Student: The target is a DUF3010 domain-containing protein from Brumimicrobium, possibly just one domain of it: MKALGISIEGSTAIFSGLEKSAEGIFEVSDKLKKVKLKDHLDDKEVQSVYEIIHAYLDRNNFDVIAIIKRGTKGTFAASPISFKIEGLIQMYKDIEVDFVAPPTLRAYFKKNENTFTPQFAYQKAANDLAFYMLEISND

The starting design is a 64-residue minibinder: NYNPKEQDLFDGLIDQFGYSKDEARSIIREQKQKGLFDYFMSVVEKYFETGVSIESILKAVANQ

In silico complex, binder last:
């Protein structure tokens, strides 16, 4: 089983892919770790980010794609730009995206340990989500 | 001119950072008792989308 965890921080989407097999849990080997939408008013940049994300998804054949759920209301609602990136990911037609709330992840990792260390520290949240998705799978 | 309300920070600690209700209440109470609530709130508001932890912010604010 191959799971992708995505965290969106400001205008940057961060990716961490994990694959679970009979031999254990392994990192999905792909150079793309993050994508930034710098100018959300530039149609060419928005299209470029779409194409980069969708090519990444096409070449890795994830069984599960998950995003850490973020708030839409109040002082700590995520920025509108970040939801533009989220929407570009949701446009991927071959898989529905799962949304996982931070309290769910925090409760899980109070009782369980993520035994995998991602290549980059900034991938921590995305990696925890990918690990969580593998572990809650029955298959 | 808008000052974030205590309820907004409580909700954000839970919904954005994943704290339990009891943990969020304890964090807020402690910052109020130290007279640091407004400063703590402003730092969280500025940095909450950067991946920084609340624990790191608490340490930074306490050193002021």
């Amino acid at each position: 089983m191959k799971a992708l965890g995505i965290s969106i921080e400001g205008s940057t989407a961060i990716f961490s892919g994990l694959e679970k097999s009979a031999e254990g849990i392994f990192e999905v080997s792909d150079k793309l770790k993050k994508v930034k939408l710098k100018d959300h008013l530039d149609d060419k940049e928005v299209q470029s980010v779409y194409e980069i994300i969708h090519a990444y998804l096409d070449r890795n054949n994830f069984d599960v794609i998950a995003i850490i759920k973020r708030g839409t209301k109040g002082t700590f609602a995520a920025s509108p730009i970040s939801f533009k990136i989220e929407g570009l990911i949701q446009m991927y037609k071959d898989i529905e995206v799962d949304f996982v709330a931070p309290p769910t992840l925090r409760a899980y990792f109070k009782k369980n340990e993520n035994t995998f260390t991602p290549q980059f520290a900034y991938q921590k949240a995305a990696n925890d989500l990918a690990f969580y998705m593998l572990e809650i799978s029955n298959d | 001119n808008y000052n974030p309300k205590e309820q907004d920070l409580f909700d954000g600690l839970i919904d954005q950072f994943g704290y339990s209700k009891d943990e969020a209440r304890s964090i807020i109470r402690e910052q109020k008792q130290k007279g640091l609530f407004d400063y703590f709130m402003s730092v969280v508001e500025k940095y909450f989308e950067t991946g920084v932890s609340i624990e790191s912010i608490l340490k930074a604010v306490a050193n002021q």

How does it sit on the target?

Tutor: The structures and binding effects here are all computational estimates that only experiments could confirm. The binder's L9, M41, V44 and F48 gather around F76 in a target loop. Binder D8 hydrogen-bonds to the neighboring T75, which M41 and E45 also touch, while binder E49 hydrogen-bonds to the backbone of target S79. Along a target helix, binder Y19 rests against R106, and binder E23 forms salt bridges with R106 and K110.

Student: What does M41F do, in the binder's third helix?

Tutor: It is predicted to improve binding. Methionine lies against target T75 and F76, and phenylalanine keeps the same partners. Its flat, rigid ring probably fits the target's aromatic side chain better than a flexible chain does. This becomes the best design so far.

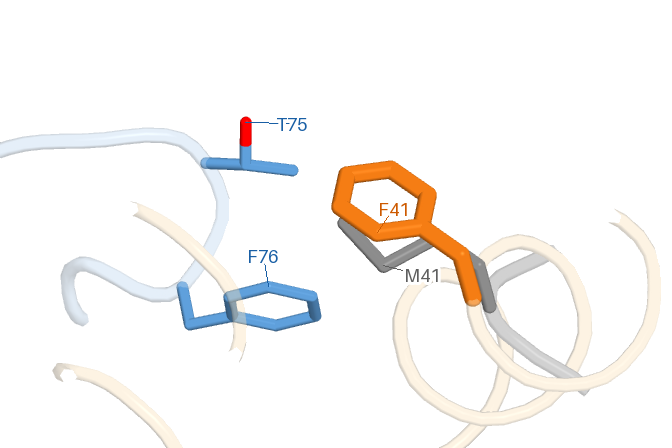
M41F beside target T75 and F76, with the old side chain in gray, the new one in orange and target residues in blue. Here and below, any dashes link polar atoms that lie close in one sampled model; the text goes by what most predictions agree on, which may be fewer bonds.

Student: And Q33E, in the second helix?

Tutor: Predicted binding is essentially unchanged. Neither glutamine nor glutamate makes lasting contact with the target here, so the new charge has no evident partner. Q33 stays.

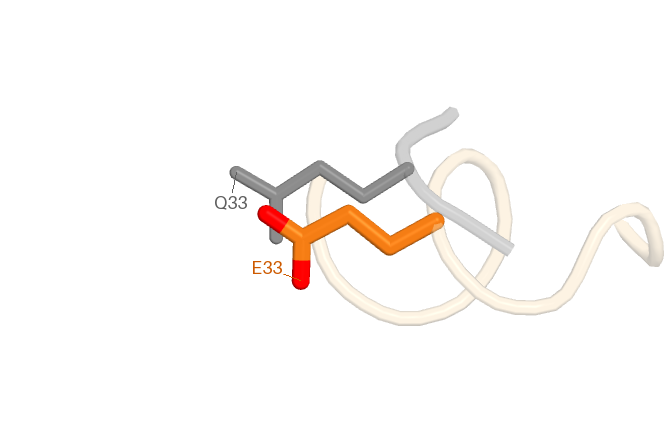
Q33E, with no target residue near enough to draw.

Student: What about E49Q, in the loop after the third helix?

Tutor: The design is about as likely to bind, by the model. Glutamate touches target A78 and hydrogen-bonds to the S79 backbone, whereas glutamine only grazes A77 and S79. Binder F48 also loses touch with A77. These contacts seem to add little, and E49 is kept.

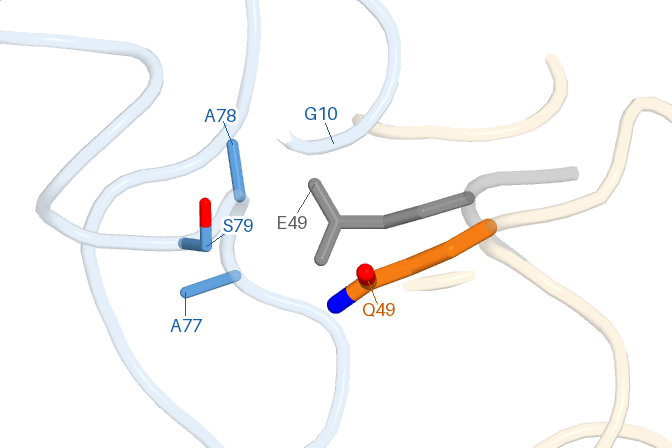
E49Q with target G10, A77, A78 and S79.

Student: How does G18I fare, in the loop after the first helix?

Tutor: It is predicted to impair binding severely. Glycine just brushes target P102, P103 and R106, and with isoleucine the model cannot place the binder reliably. A branched side chain may crowd the target helix, or the loop may need a backbone shape that glycine adopts easily. G18 stays.

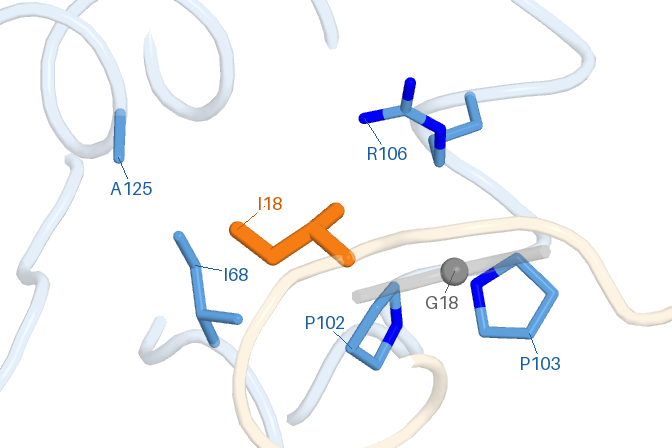
G18I with target I68, P102, P103, R106 and A125.

Student: What happens with E49N?

Tutor: It makes no real difference to predicted binding. The shorter asparagine keeps no regular contact with the target, giving up A78 and the S79 hydrogen bond, and binder F48 again leaves A77. As with glutamine, the loss seems affordable, but nothing is gained and E49 remains.

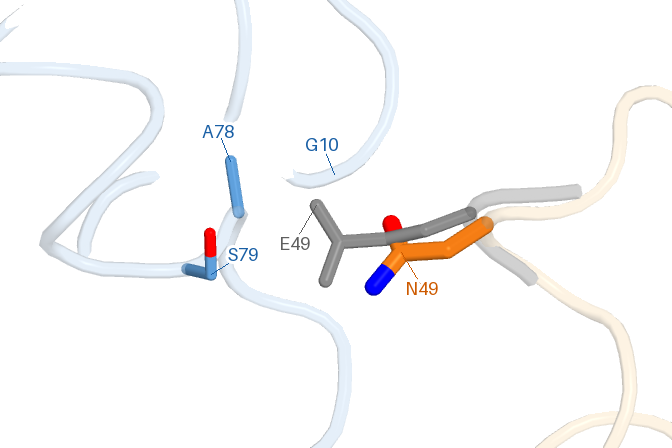
E49N with target G10, A78 and S79.

Student: And F41Q?

Tutor: This design is less likely to bind, by the model. The ring that lies on target T75 and F76 gives way to a polar amide, and the binder's placement becomes uncertain. Since methionine and phenylalanine both hold these contacts, the spot appears to prefer a nonpolar side chain. F41 stays.

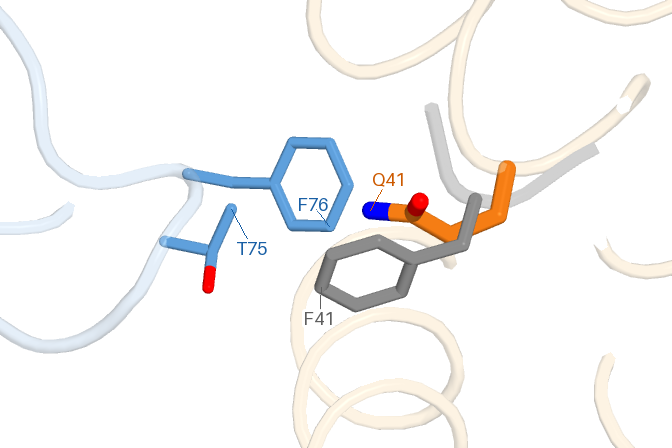
F41Q beside target T75 and F76.

Student: What does D8M do, in the first helix?

Tutor: It is predicted to impair binding greatly. Aspartate hydrogen-bonds to target T75 and nestles against T75 and F76. Methionine is longer and a poor hydrogen-bond acceptor, and no dependable binding arrangement emerges. That suggests a need for a short polar group here, so D8 stays.

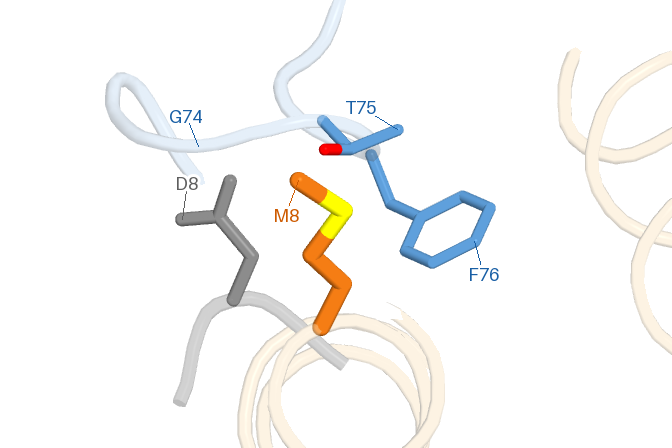
D8M with target G74, T75 and F76.

Student: How about Q16R+F41M, in the first and third helices?

Tutor: The pair is predicted to impair binding. Binder position 16 trades contact with target F76 for a salt bridge to E9, while methionine at 41 touches F76 but no longer T75. Binder E45 gains contact with F76, but F48 leaves A77 and E49 loses its bond to S79. Undoing the helpful M41F could explain the decline, so arginine's own effect is unclear. Neither is kept.

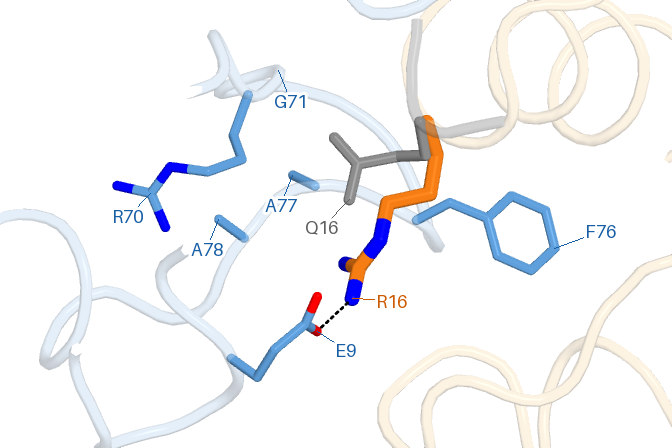
Q16R with target residues including E9, R70 and F76.

Student: And D8H+E23Q, in the first and second helices?

Tutor: The design is far less likely to bind, by the model, which finds no trustworthy placement for it. Histidine puts a ring where aspartate bonds to target T75, and glutamine removes the charge that pairs with target R106 and K110. Either could be costly, and their shares cannot be separated. Both are dropped.

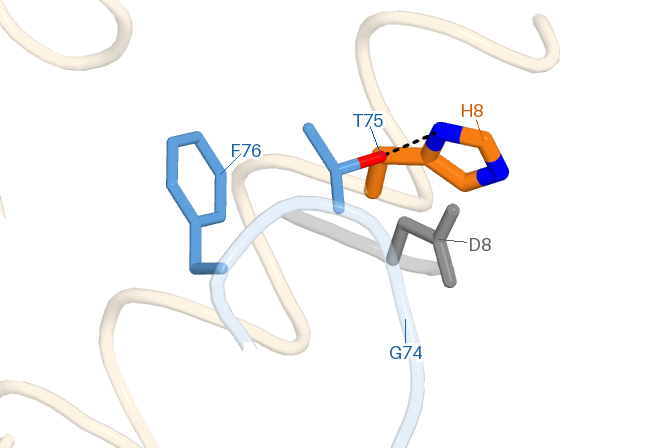
D8H with target G74, T75 and F76.

Student: What about Q16H+G51K, in the first helix and the loop after the third?

Tutor: Together they are predicted to improve binding. Glycine at 51 hardly reaches target E9, on a strand, whereas the long, positive lysine forms a salt bridge with it. Histidine at 16 only skims target F76 and P102, where glutamine rests on F76. Binder D8 gains contact with G74, while the F48 contact with A77 and the E49 bond to S79 disappear. The salt bridge is a plausible cause, but neither replacement is tested alone. Both join M41F in the best design so far.

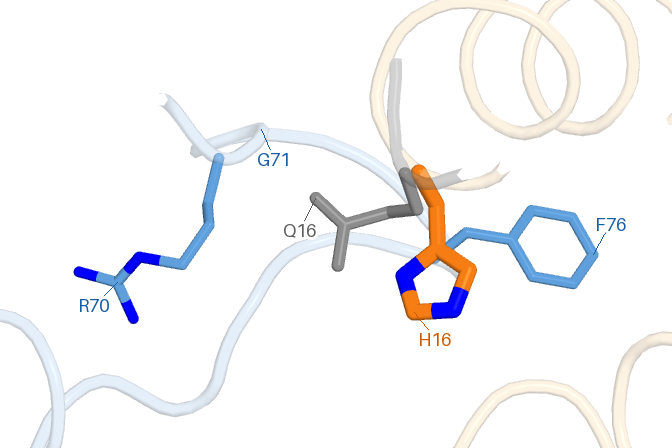
Q16H with target R70, G71 and F76.

Student: What does V44W do, in the third helix?

Tutor: It is predicted to impair binding sharply. Valine sits against target F76, and with tryptophan the model cannot settle on a bound position. The much larger side chain probably takes up room that F76 needs, so V44 stays.

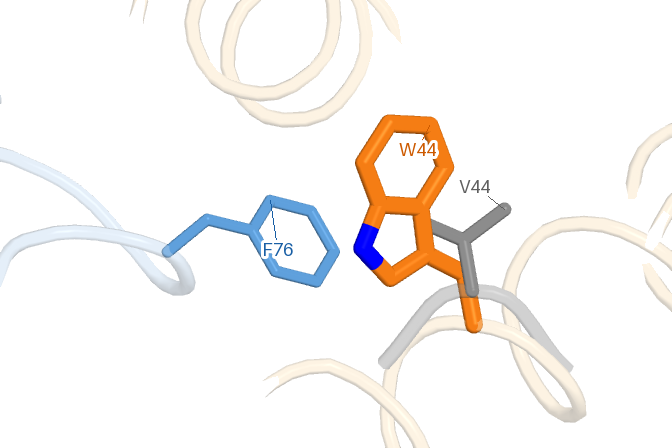
V44W beside target F76.

Student: And I14F, in the first helix?

Tutor: The design is less likely to bind, by the model. Isoleucine lightly touches target P102 and P103, while phenylalanine presses against P103. Binder D15 gains contact with G71, but D8 loses its contact with F76. The ring may shift the helix, buying new contact at the expense of the existing fit. I14 stays.

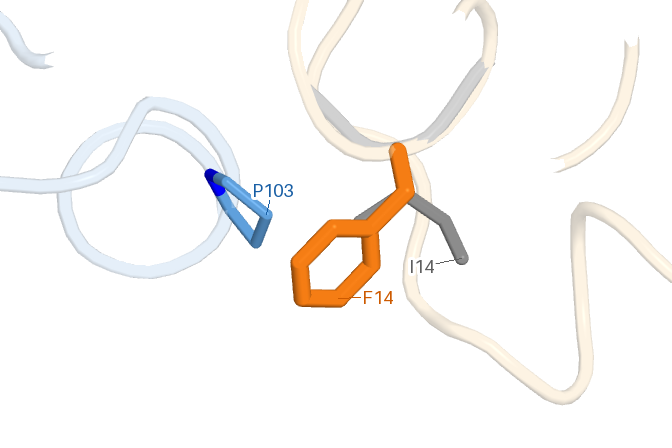
I14F beside target P103.

Student: How does L9I fare, in the same helix?

Tutor: It is predicted to impair binding. Both residues lie against target F76, and binder D15 gains contact with G71, so the contacts do not explain the decline. Isoleucine branches closer to the backbone, which may suit the helix or the fit less well. L9 is kept.

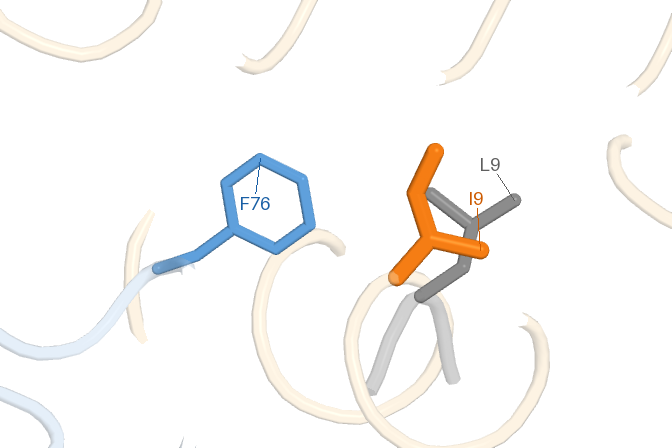
L9I beside target F76.

Student: What about G18F+K51R, both in loops?

Tutor: This design is much less likely to bind, by the model, and its placement is unreliable. Phenylalanine adds bulk where glycine skirts target P102, P103 and R106. Arginine keeps the positive charge that lysine offers target E9, though whether it keeps the bridge is unknown. G18I makes position 18 the likelier cause, but this pair cannot establish that. Neither is carried forward.

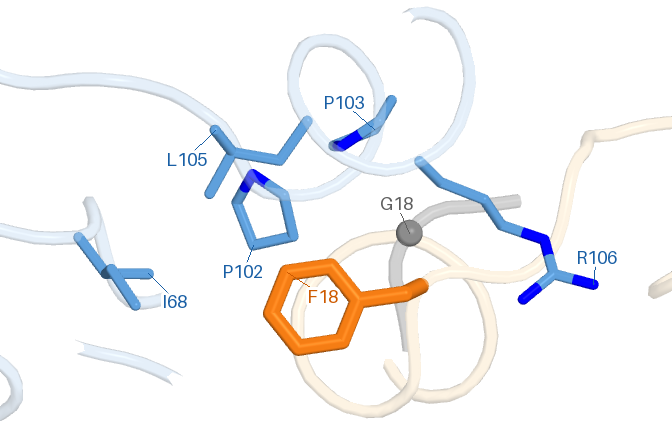
G18F with target I68, P102, P103, L105 and R106.

Student: And Y19Q, in the loop after the first helix?

Tutor: It is predicted to impair binding substantially. Tyrosine rests against target R106, while glutamine makes only glancing contact with R106 and P103. Binder D15 picks up contact with G71, apparently without compensating. An aromatic face can interact favorably with arginine's flat, charged group, which may be what is lost. Y19 stays.

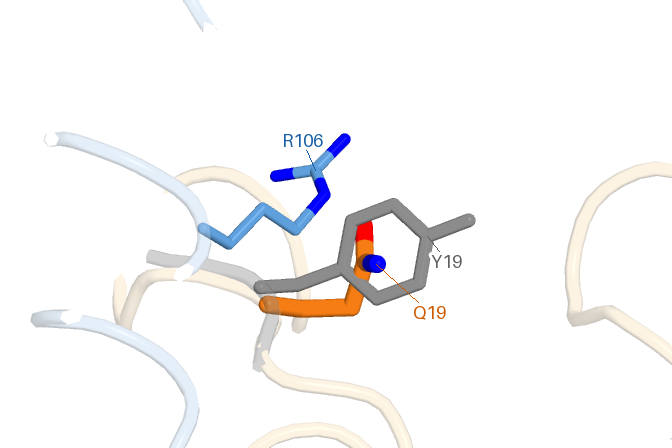
Y19Q beside target R106.

Student: What happens with D8W?

Tutor: The design is far less likely to bind, by the model. Here aspartate fits against target G74, T75 and F76 and hydrogen-bonds to both the side chain and backbone of T75. Tryptophan cannot accept those bonds, and no convincing complex results. Every larger, uncharged substitute has come with a steep predicted loss, though histidine is only tested in a pair. D8 stays.

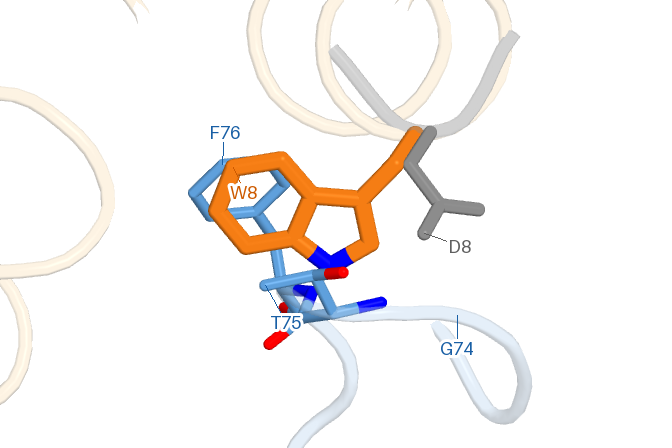
D8W laid onto the earlier design's pose, with target G74, T75 and F76.

Student: How about L36N+A60K, in the third and fourth helices?

Tutor: Predicted binding stays about level. Neither position has a persistent target contact before or after, which probably explains why the extra polarity and charge matter so little. The best design so far is unchanged.

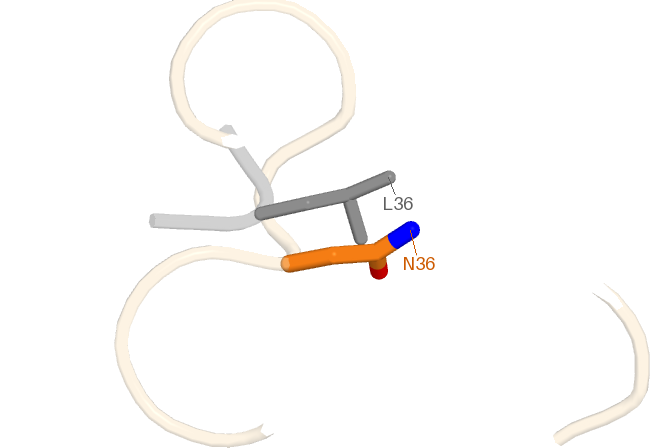
L36N, with no target residue close enough to show.

Student: And L9R+F41H?

Tutor: The pair is predicted to impair binding heavily. Leucine and phenylalanine both contact target F76, with phenylalanine also on T75, and once they are replaced the model has no firm position for the binder. A charged chain and a polar ring probably make poor surroundings for F76, though the blame cannot be divided. Both are discarded.

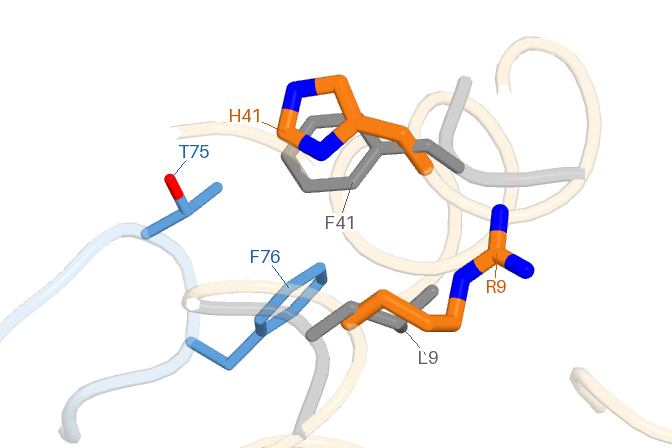
L9R+F41H laid onto the earlier design's pose, with target T75 and F76.

Student: What does E45A do, in the third helix?

Tutor: It is predicted to improve binding greatly. Glutamate lies against target T75, whereas alanine contacts F76. Removing a long, charged side chain may spare the cost of shielding that charge from water and let the target loop settle closer. Alanine also favors helices. This becomes the best design so far.

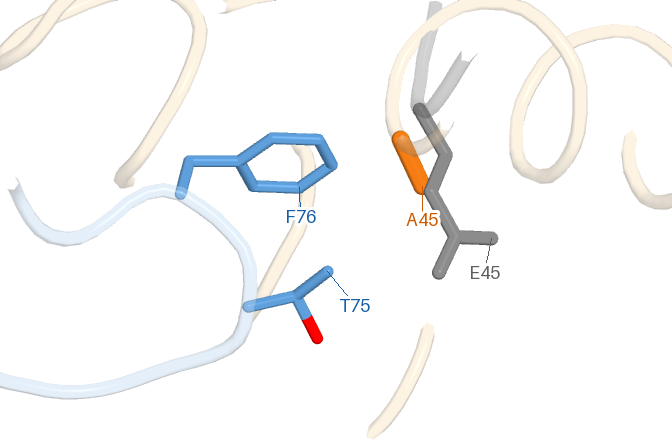
E45A beside target T75 and F76.

Student: Which design comes out best overall?

Tutor: The one carrying Q16H+M41F+E45A+G51K. It is far more likely to bind than the starting design, by the model, and its interface is predicted with confidence.

Its sequence is: NYNPKEQDLFDGLIDHFGYSKDEARSIIREQKQKGLFDYFFSVVAKYFETKVSIESILKAVANQ

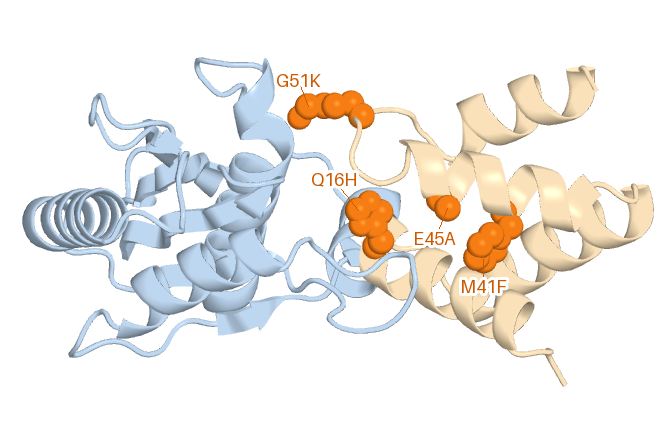
The final complex, with the target in pale blue, the binder in pale orange and side chains that differ from the start as orange spheres.

Student: So what does this target want from a binder?

Tutor: The predictions favor a well-fitted nonpolar pocket around target F76, built from binder L9, F41, V44, A45 and F48. Each position has its own shape preference: an aromatic ring at 41, leucine over isoleucine at 9, and small side chains at 44 and 45. Beside the pocket, they favor a short aspartate at 8, hydrogen-bonded to target T75.

At the target helix, they favor glycine at binder position 18 and an aromatic Y19 against R106. Binder E23 pairs with target R106 and K110, and binder K51 with target E9, though neither salt bridge is tested in isolation. Positions 33, 36, 49 and 60 appear tolerant of the replacements tried.

The predictions argue against added bulk at 8, 14, 18 and 44, polar or charged side chains in the pocket around F76, and giving up the ring at 19.